# Design review: a minibinder against a DUF4286 protein

The starting design is a 63-residue minibinder that lies along an exposed β-sheet edge of its target, a bacterial DUF4286 domain-containing protein.

Target sequence: MVIYQVLCTVPRAIEDEWRLWMLREHIRDVMNTEMFEHVMVARVLKPADDAHVRYCIQYYAPTLEHYEQYRKDFAPVLQAAHNAKYGGTISIERTVMVTDDAEHVERTERQR

Starting design: PIYRAIITADGEVLEVEVIAVGYLEEDEDGRRVFKRVGDEEEARALLSRPSRDYAQRLLRALQ

Backbone model:
């Protein structure tokens, strides 16, 4: 499994409008490429900043090949859509992680 | 609420609150449509893998 992590640094003054647009339109458009099985959206609590808030979006791809196809065929258009609205205002860090799910499941289940 | 730890590319640990989870669902016509999860129990089931452990995995596409 591959996790495509997008960390957005958002000015607090536009947080609500950006979050609504992301949840209603942009994340849906990314998911509709069918390269990812599911998505998690999280608001960063710590560390905190007075002027900005960070959001972490994790898109979950079945394989590295699915992520690479997304990056090649879909990412340019979808990133341009975000940049058309928020370019120069919101900074973005993108990270790709390959995971071993069997180890995570065993650790979680044993705490019961 | 659902809380997690995530790691940045620089190795910073962030404490986060999950505000939304979604997935692709196949409709009657075989089309896949995006659906947001409506309750916490369903969200936890979809997120069965703890996010804080995966950050110790390989970072590939940044190379």
């Amino acid at each position: 499994m591959v996790i495509y992590q997008v960390l957005c640094t958002v000015p607090r003054a536009i947080e609500d409008e950006w979050r609504l647009w992301m949840l209603r339109e942009h994340i849906r458009d990314v998911m509709n490429t069918e390269m990812f099985e599911h998505v998690m959206v999280a608001r960063v609590l710590k560390p905190a900043d007075d002027a900005h808030v960070r959001y972490c979006i994790q898109y979950y791809a079945p394989t590295l090949e699915h992520y690479e196809q997304y990056r090649k065929d879909f990412a340019p258009v979808l990133q341009a859509a975000h940049n058309a609205k928020y370019g120069g205002t919101i900074s973005i860090e993108r990270t790709v992680m390959v995971t071993d799910d069997a180890e995570h499941v065993e650790r979680t289940e044993r705490q019961r | 609420p659902i809380y997690r730890a995530i790691i940045t590319a620089d190795g910073e640990v962030l404490e986060v609150e999950v505000i939304a989870v979604g997935y692709l669902e196949e409709d009657e016509d075989g089309r896949r449509v995006f659906k947001r999860v409506g309750d916490e129990e369903e969200a936890r089931a979809l997120l069965s893998r703890p996010s804080r452990d995966y950050a110790q995995r390989l970072l590939r596409a940044l190379q």

All structures and binding effects here are computed predictions, plausible but unmeasured.

Residues belong to the binder unless marked as the target's. The binder's second strand pairs with the target through backbone hydrogen bonds, from E15 opposite target K46 to L24 opposite target E37. Along this seam, L14, V16, V18, I19 and L24 add hydrophobic packing. On the first strand, Y3 rests on target L45, I6 meets target C56, and the I7 backbone bonds to target Q5. The third strand reaches a target helix through F34, while the binder's helix covers target H38 and M40.

Each trial mutates the incumbent, the best design so far. Mutations carry forward only when predicted binding improves.

## Trial 1: F34Y

With F34Y, the binder is predicted to be tighter than the starting design, and it becomes the incumbent. Both rings lie against target R28, M31 and V39, so the contacts do not explain the gain. Tyrosine's hydroxyl may suit the partly polar surroundings while its ring preserves the packing.

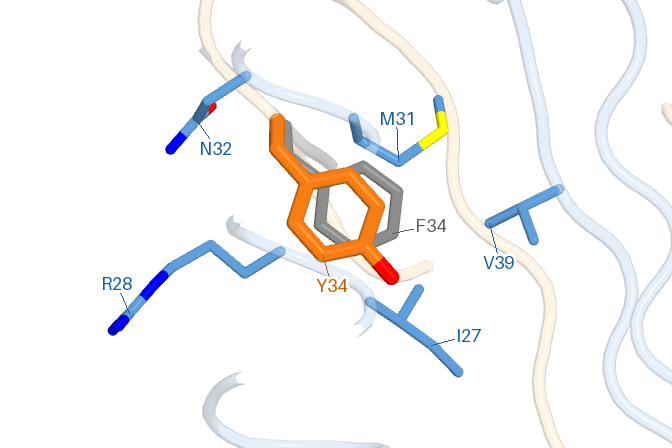
F34Y with target I27, R28, M31, N32 and V39, showing the old side chain in gray, the new in orange and target residues in blue. Throughout, dashed lines are the polar contacts of just the one model drawn; some don't hold up in repeat predictions, and the text doesn't count them.

## Trial 2: E12P, V21A, L47I, P50S

This variant is expected to bind less avidly than the incumbent. E12P removes a salt bridge to target R54, and P50S trades packing against target H38 and Y60 for a hydrogen bond to that histidine. I47 still meets target M40, and position 21 remains marginal. The lost charge pair and helix packing are plausible causes, though first-strand contacts also rearrange.

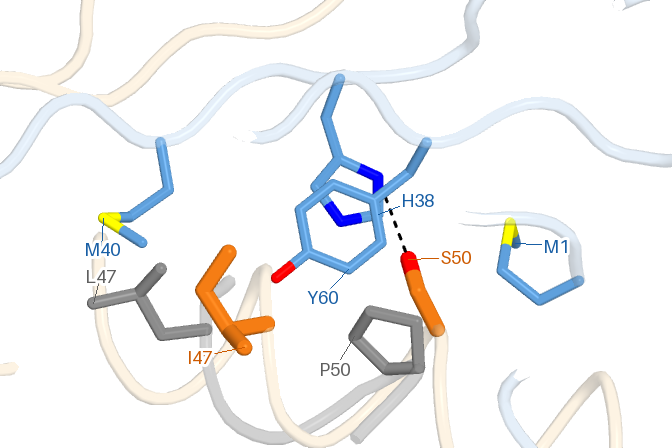
P50S and L47I with target M1, H38, M40 and Y60.

## Trial 3: I7T, D10W, E17W, P50Y

Relative to the incumbent, these mutations make a poorer predicted binder. T7 loses the backbone bond to target Q5, W10 gives up a salt bridge to target R110, and neighboring A9 leaves target E93. W17 and Y50 merely keep their predecessors' contacts, so the added rings seem to offer little compensation.

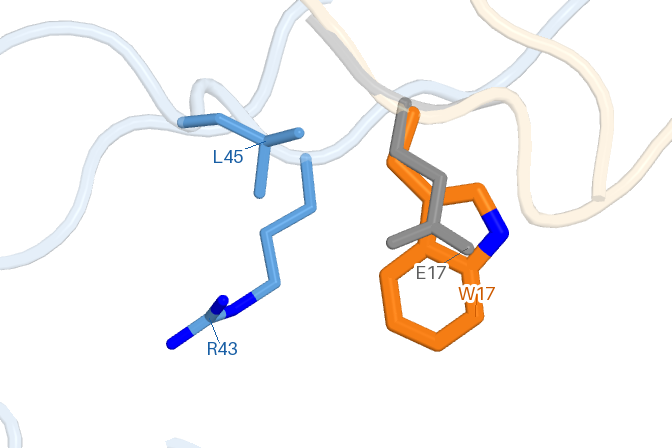
E17W with target R43 and L45.

## Trial 4: A9R

A9R leaves predicted binding on par with the incumbent. This loop residue keeps its packing and backbone hydrogen bond with target E93, but arginine forms no salt bridge to it. Elsewhere, Y54 loses contact with target I3, Q58 and M97 at no apparent cost.

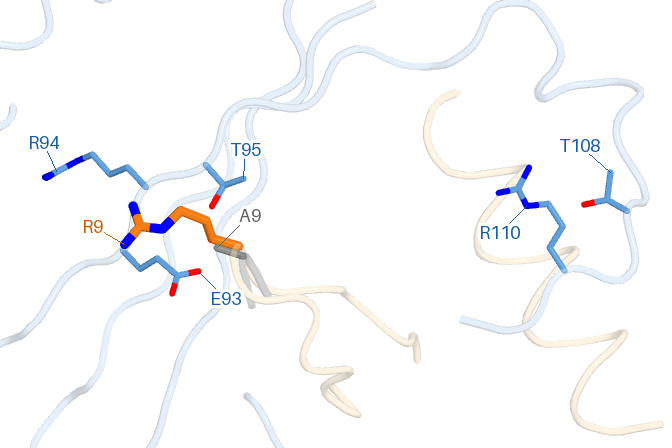
A9R with target E93, R94, T95, T108 and R110.

## Trial 5: V16I, I19L, L24I, L46R

This binder is expected to hold the target less firmly than the incumbent. L19 exchanges packing against target R19 and V41 for target R43, I24 loses target E34, and R46 lets go of target H38. I16 keeps the same partners. The backbone bonds at 19 and 24 survive, suggesting that side-chain fit matters beyond strand pairing, but no single mutation can be blamed.

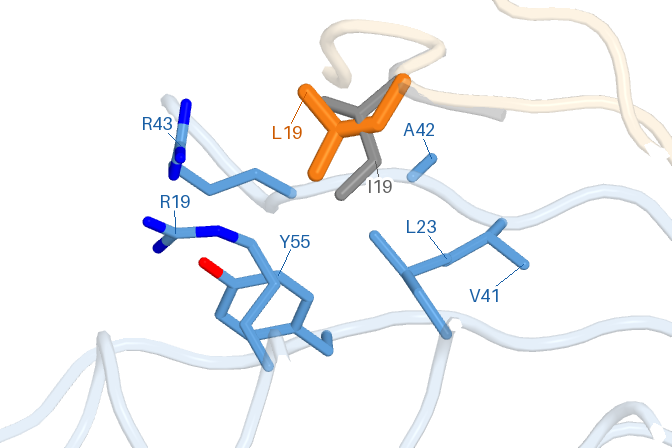
I19L with target R19, L23, V41, R43 and Y55.

## Trial 6: R57P

R57P makes a binder predicted to be equivalent to the incumbent. Arginine in this tail position only grazes target T99 and H104, and proline makes no lasting contact, so there is probably little to lose.

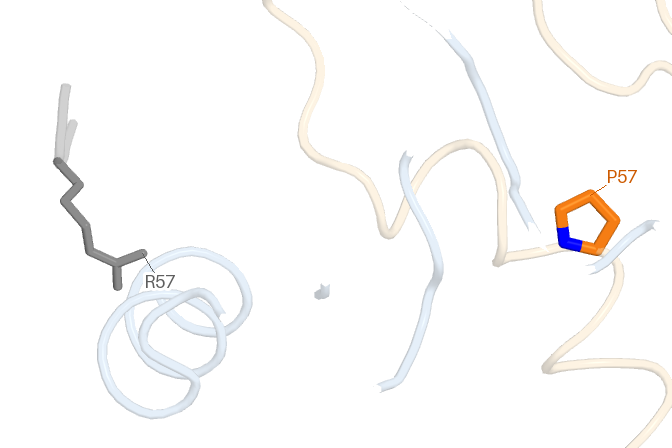
R57P, with the old binder overlaid on the new pose and no target residue near enough to draw.

## Trial 7: L62A

With L62A, computed binding is about level with the incumbent. Neither side chain engages the target from this position near the C-terminus. R32 loses its packing against target E34 without an evident penalty.

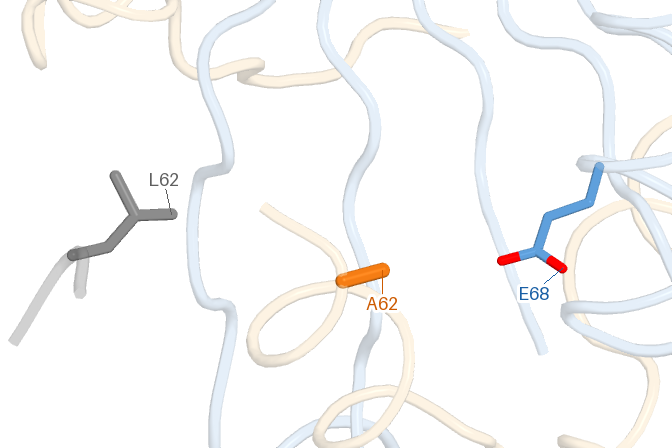
L62A with target E68, the old binder overlaid on the new pose.

## Trial 8: A9L, I19T, L24V, Y34N

This variant is expected to bind far less avidly than the incumbent. T19 and V24 retain their backbone pairing but lose their packing, and N34 replaces the ring's contacts with a hydrogen bond to target N32. L9 moves from target E93 to target Q5 and T95, and the binder shifts. Shrinking several packing side chains at once probably costs more than the new hydrogen bonds repay.

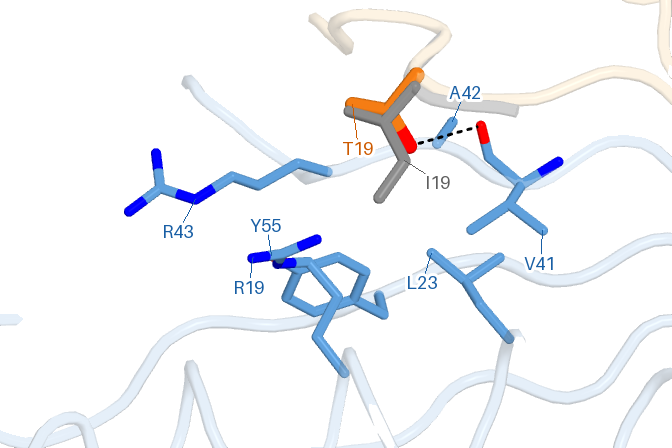
I19T with target R19, L23, V41, R43 and Y55.

## Trial 9: A9E, V16F, A20F, Y54F

Relative to the incumbent, this set makes a much poorer predicted binder. E9 puts a negative charge beside target E93, F16 loses target V44, and F54 loses both its packing and the hydrogen bond to target Q58. F20 gains target L23, but L46 and L47 leave target H38 and M40. Repulsion and excess bulk along the seam may both contribute.

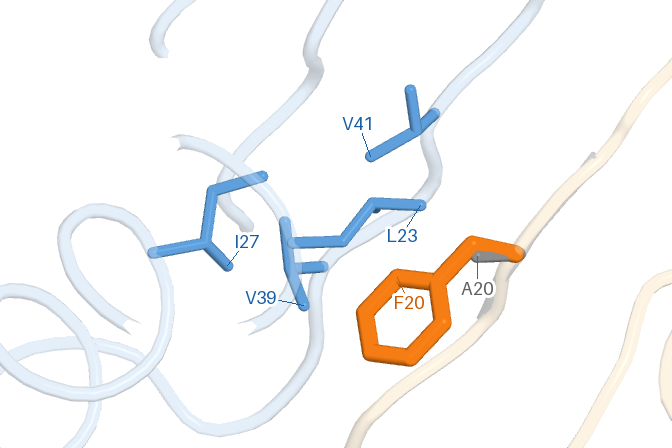
A20F with target L23, I27, V39 and V41.

## Trial 10: E12R, L14M, A20P, Y54H

The prediction is for far looser binding than the incumbent's. The binder cannot be placed reliably, so its new contacts are unknown. Proline lacks the amide hydrogen used in strand pairing, which could disrupt the seam at target V41. R12 also reverses the charge that paired with target R54.

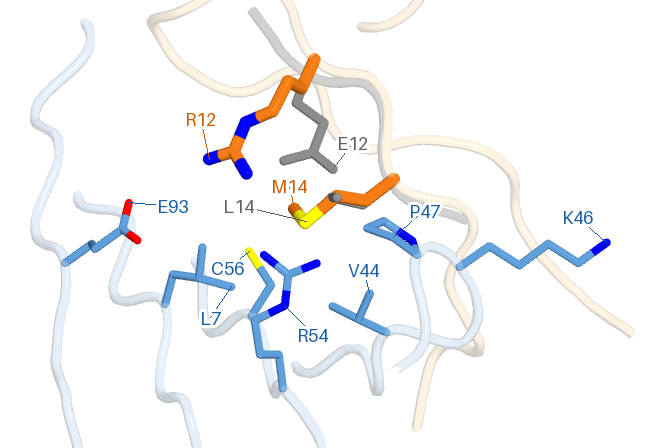
L14M and E12R with target L7, V44, P47 and R54.

## Trial 11: V18F

The V18F binder is expected to bind less tightly than the incumbent. Valine sits against target M40 in the middle of the seam, whereas phenylalanine only brushes target V41. I19 gains contacts, but I7 and A9 lose their bonds to target Q5 and E93. The ring appears too large for valine's place.

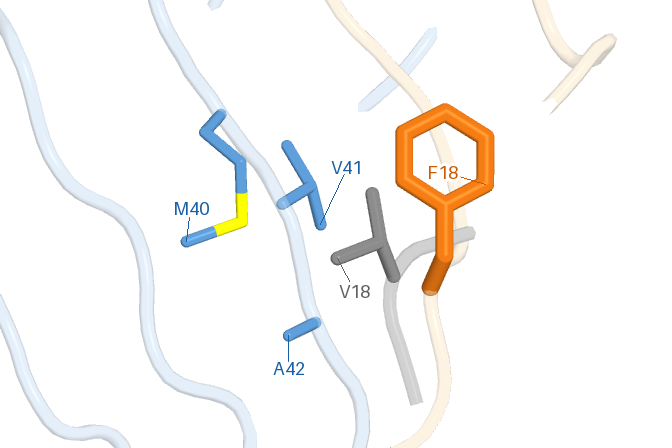
V18F with target M40, V41 and A42.

## Trial 12: L24Q

Compared with the incumbent, L24Q weakens predicted binding. Leucine lies against target M31 and E34 at the end of the seam. Glutamine keeps the methionine contact and adds hydrogen bonds to the backbone of target M31 and F36, but neither it nor R32 now rests on target E34. The new bonds may not cover the cost of taking an amide out of water.

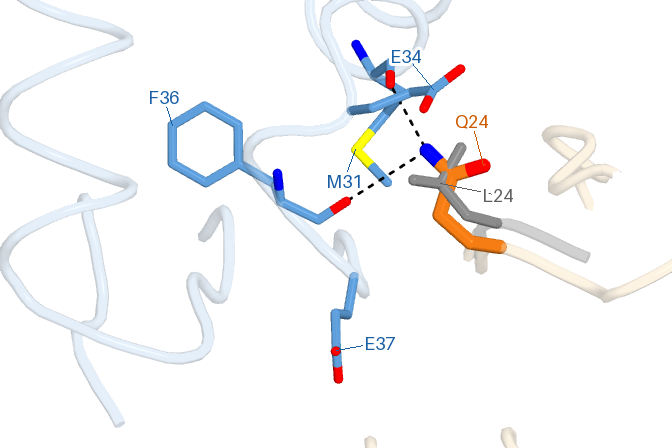
L24Q with target M31, E34, F36 and E37.

## Trial 13: E15T, L46I, P50L, Q63R

This binder is predicted to be tighter than the incumbent and replaces it, so these mutations join F34Y. T15 keeps the backbone bonds to target L45 and K46 but loses packing on the latter. L50 meets target H38 and Y60 as proline did, I46 only skims target H38, and R63 stays free.

The contacts show no clear source of the gain. Threonine favors strands and leucine suits helices better than proline, so a steadier binder structure is one possibility, but no mutation is tested alone.

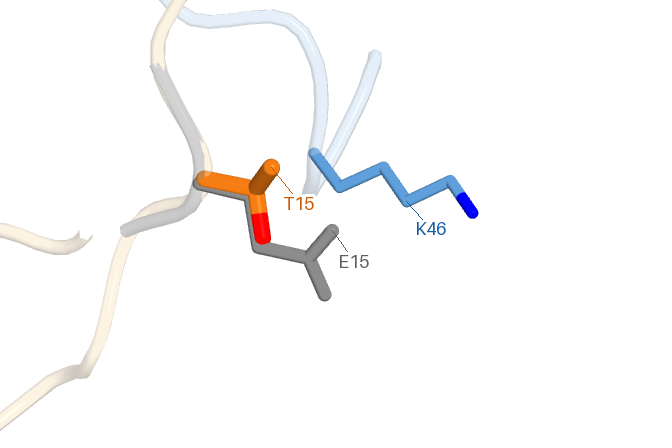
E15T with target K46.

## Trial 14: I6V

The I6V binder is expected to bind less avidly than the new incumbent. The shorter side chain leaves target C56 and the binder shifts. R4 takes over from Y3 on target L45, while I7 moves onto target C56 and loses its bond to target Q5. Isoleucine's extra carbon may help seat the first strand.

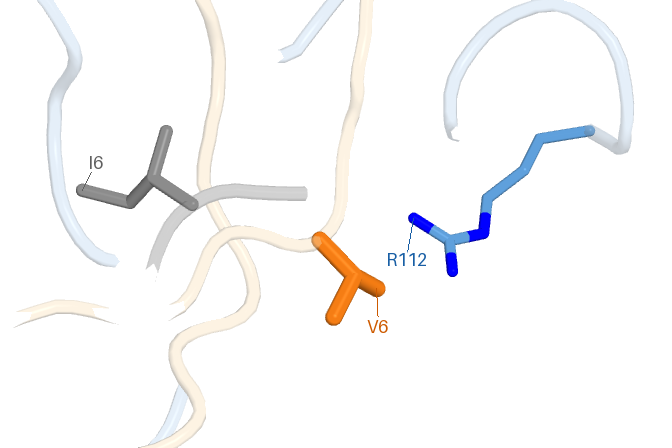
I6V with target R112, the old binder overlaid on the new pose.

## Trial 15: L62A

Against the current incumbent, L62A makes a poorer predicted binder, unlike in trial 7. Position 62 again has no stable contact before or after, yet first-strand contacts rearrange much as with I6V. Nothing local explains this, and it suggests that a mutation's effect can depend on its background.

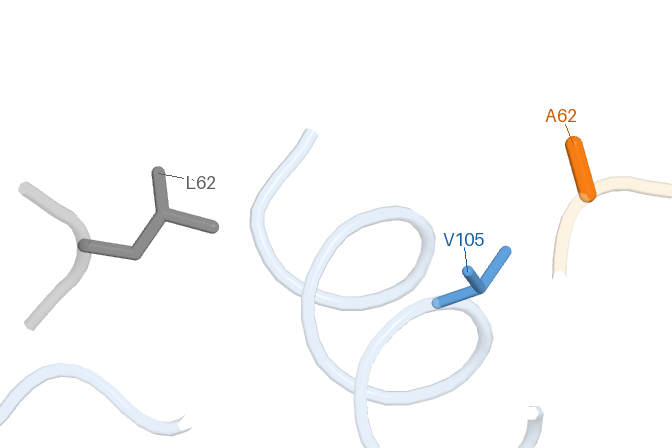
L62A with target V105, the old binder overlaid on the new pose.

## Trial 16: D53L

D53L gives modelled binding on par with the incumbent. Aspartate at this helix position has no persistent partner, while leucine reaches target M1. Chain ends are often mobile, so packing there may be worth little.

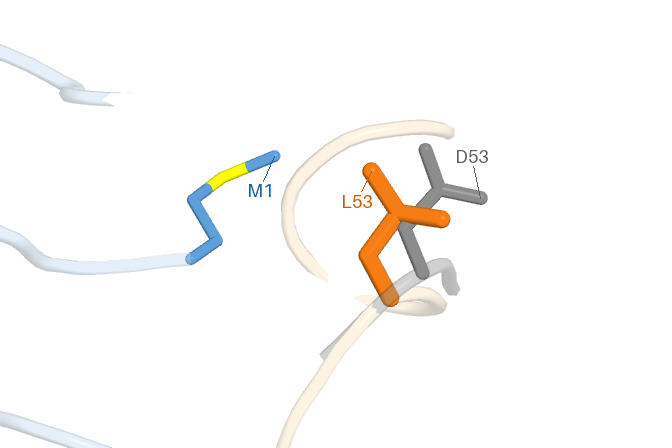
D53L with target M1.

## Trial 17: G22A, Q56K, L58H, R60L

This variant is expected to bind about as avidly as the incumbent. A22 preserves the backbone pairing with target V39, so a methyl group seems to fit. In the tail, positions 56 and 58 remain unengaged, and R60L gives up contact with target H104.

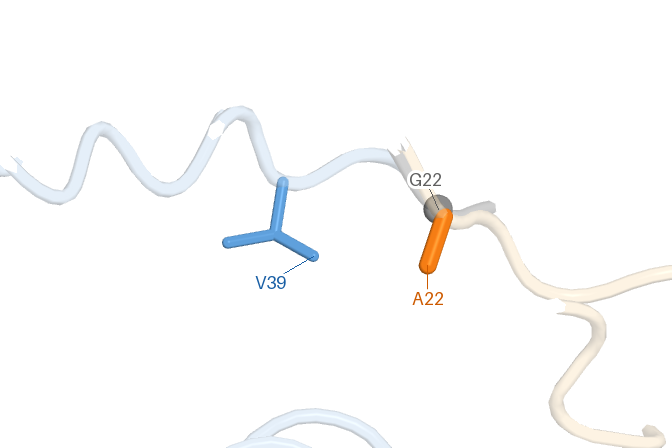
G22A with target V39.

## Trial 18: L58H

On its own, L58H makes a binder predicted to match the incumbent. Neither residue holds on to the target, consistent with the neutral result of trial 17.

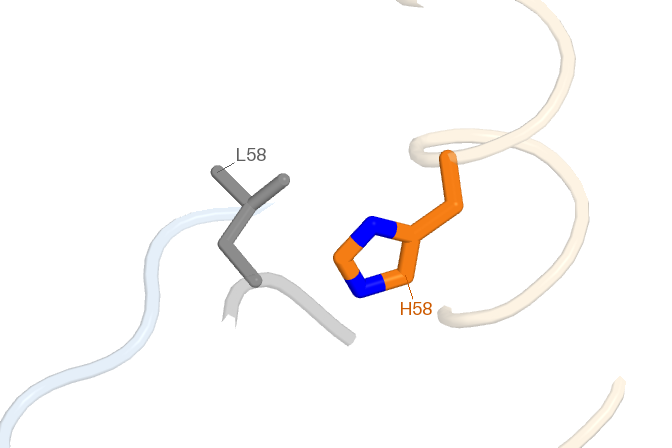
L58H, with the old binder overlaid on the new pose and no target residue near enough to draw.

## Trial 19: Y3A, I19V, A20M, R32D

This binder is predicted to be far looser than the incumbent. A3 loses target L45, and D32 forfeits a salt bridge to target E37 while placing like charge beside target E34. V19 trades target R19 and Y55 for target L23 and R43. M20 adds packing against target L23, I27 and V39, but the binder shifts and I6 and I7 lose their usual partners. Charge reversal and an unseated first strand may outweigh the added packing.

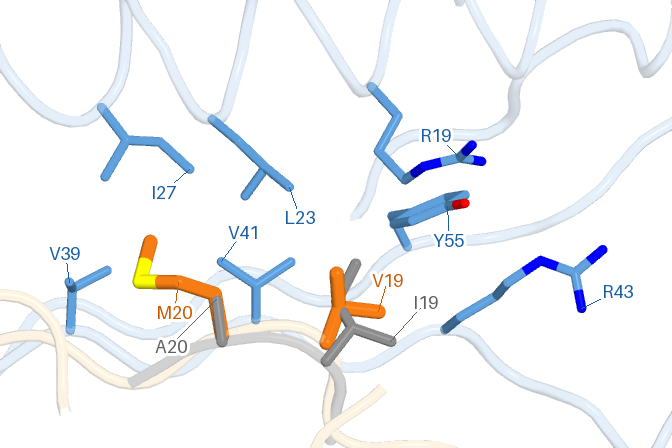
I19V and A20M with target R19, L23, I27, V39, V41, R43 and Y55.

## The resulting design: E15T, F34Y, L46I, P50L, Q63R

The best design is the one from trial 13. It is predicted to bind better than the start, and its interface is modelled with confidence.

Final design: PIYRAIITADGEVLTVEVIAVGYLEEDEDGRRVYKRVGDEEEARAILSRLSRDYAQRLLRALR

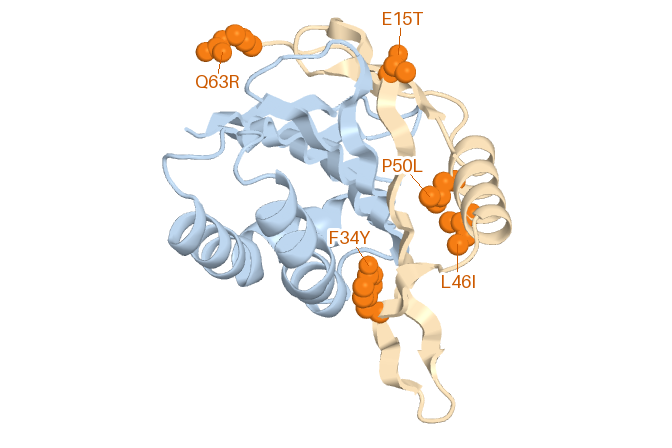
The final complex, with the target in pale blue, the binder in pale orange and side chains that differ from the start as orange spheres.

## What this target wants from a binder

The predictions favor a continuous strand paired with target E37 to K46, carrying closely fitted aliphatic side chains. Single mutations support valine over phenylalanine at 18 and leucine over glutamine at 24. On the flanking strands, they support isoleucine over valine at 6, against target C56, and tyrosine over phenylalanine at 34, against target R28, M31 and V39.

Grouped mutations give less certain support for keeping Y3, L14, V16, I19 and a small residue at 20, and for combining T15 with I46 and L50. They also favor complementary charges: D10 with target R110, E12 with target R54, and R32 with target E37.

The predictions disfavor sets that put proline or large rings in place of small strand residues, shrink the main packing side chains, or add acids beside target E34 or E93. Extra contacts alone do not ensure better predicted binding. The tail is mostly tolerant, though even a neutral mutation there needs rechecking in each new background.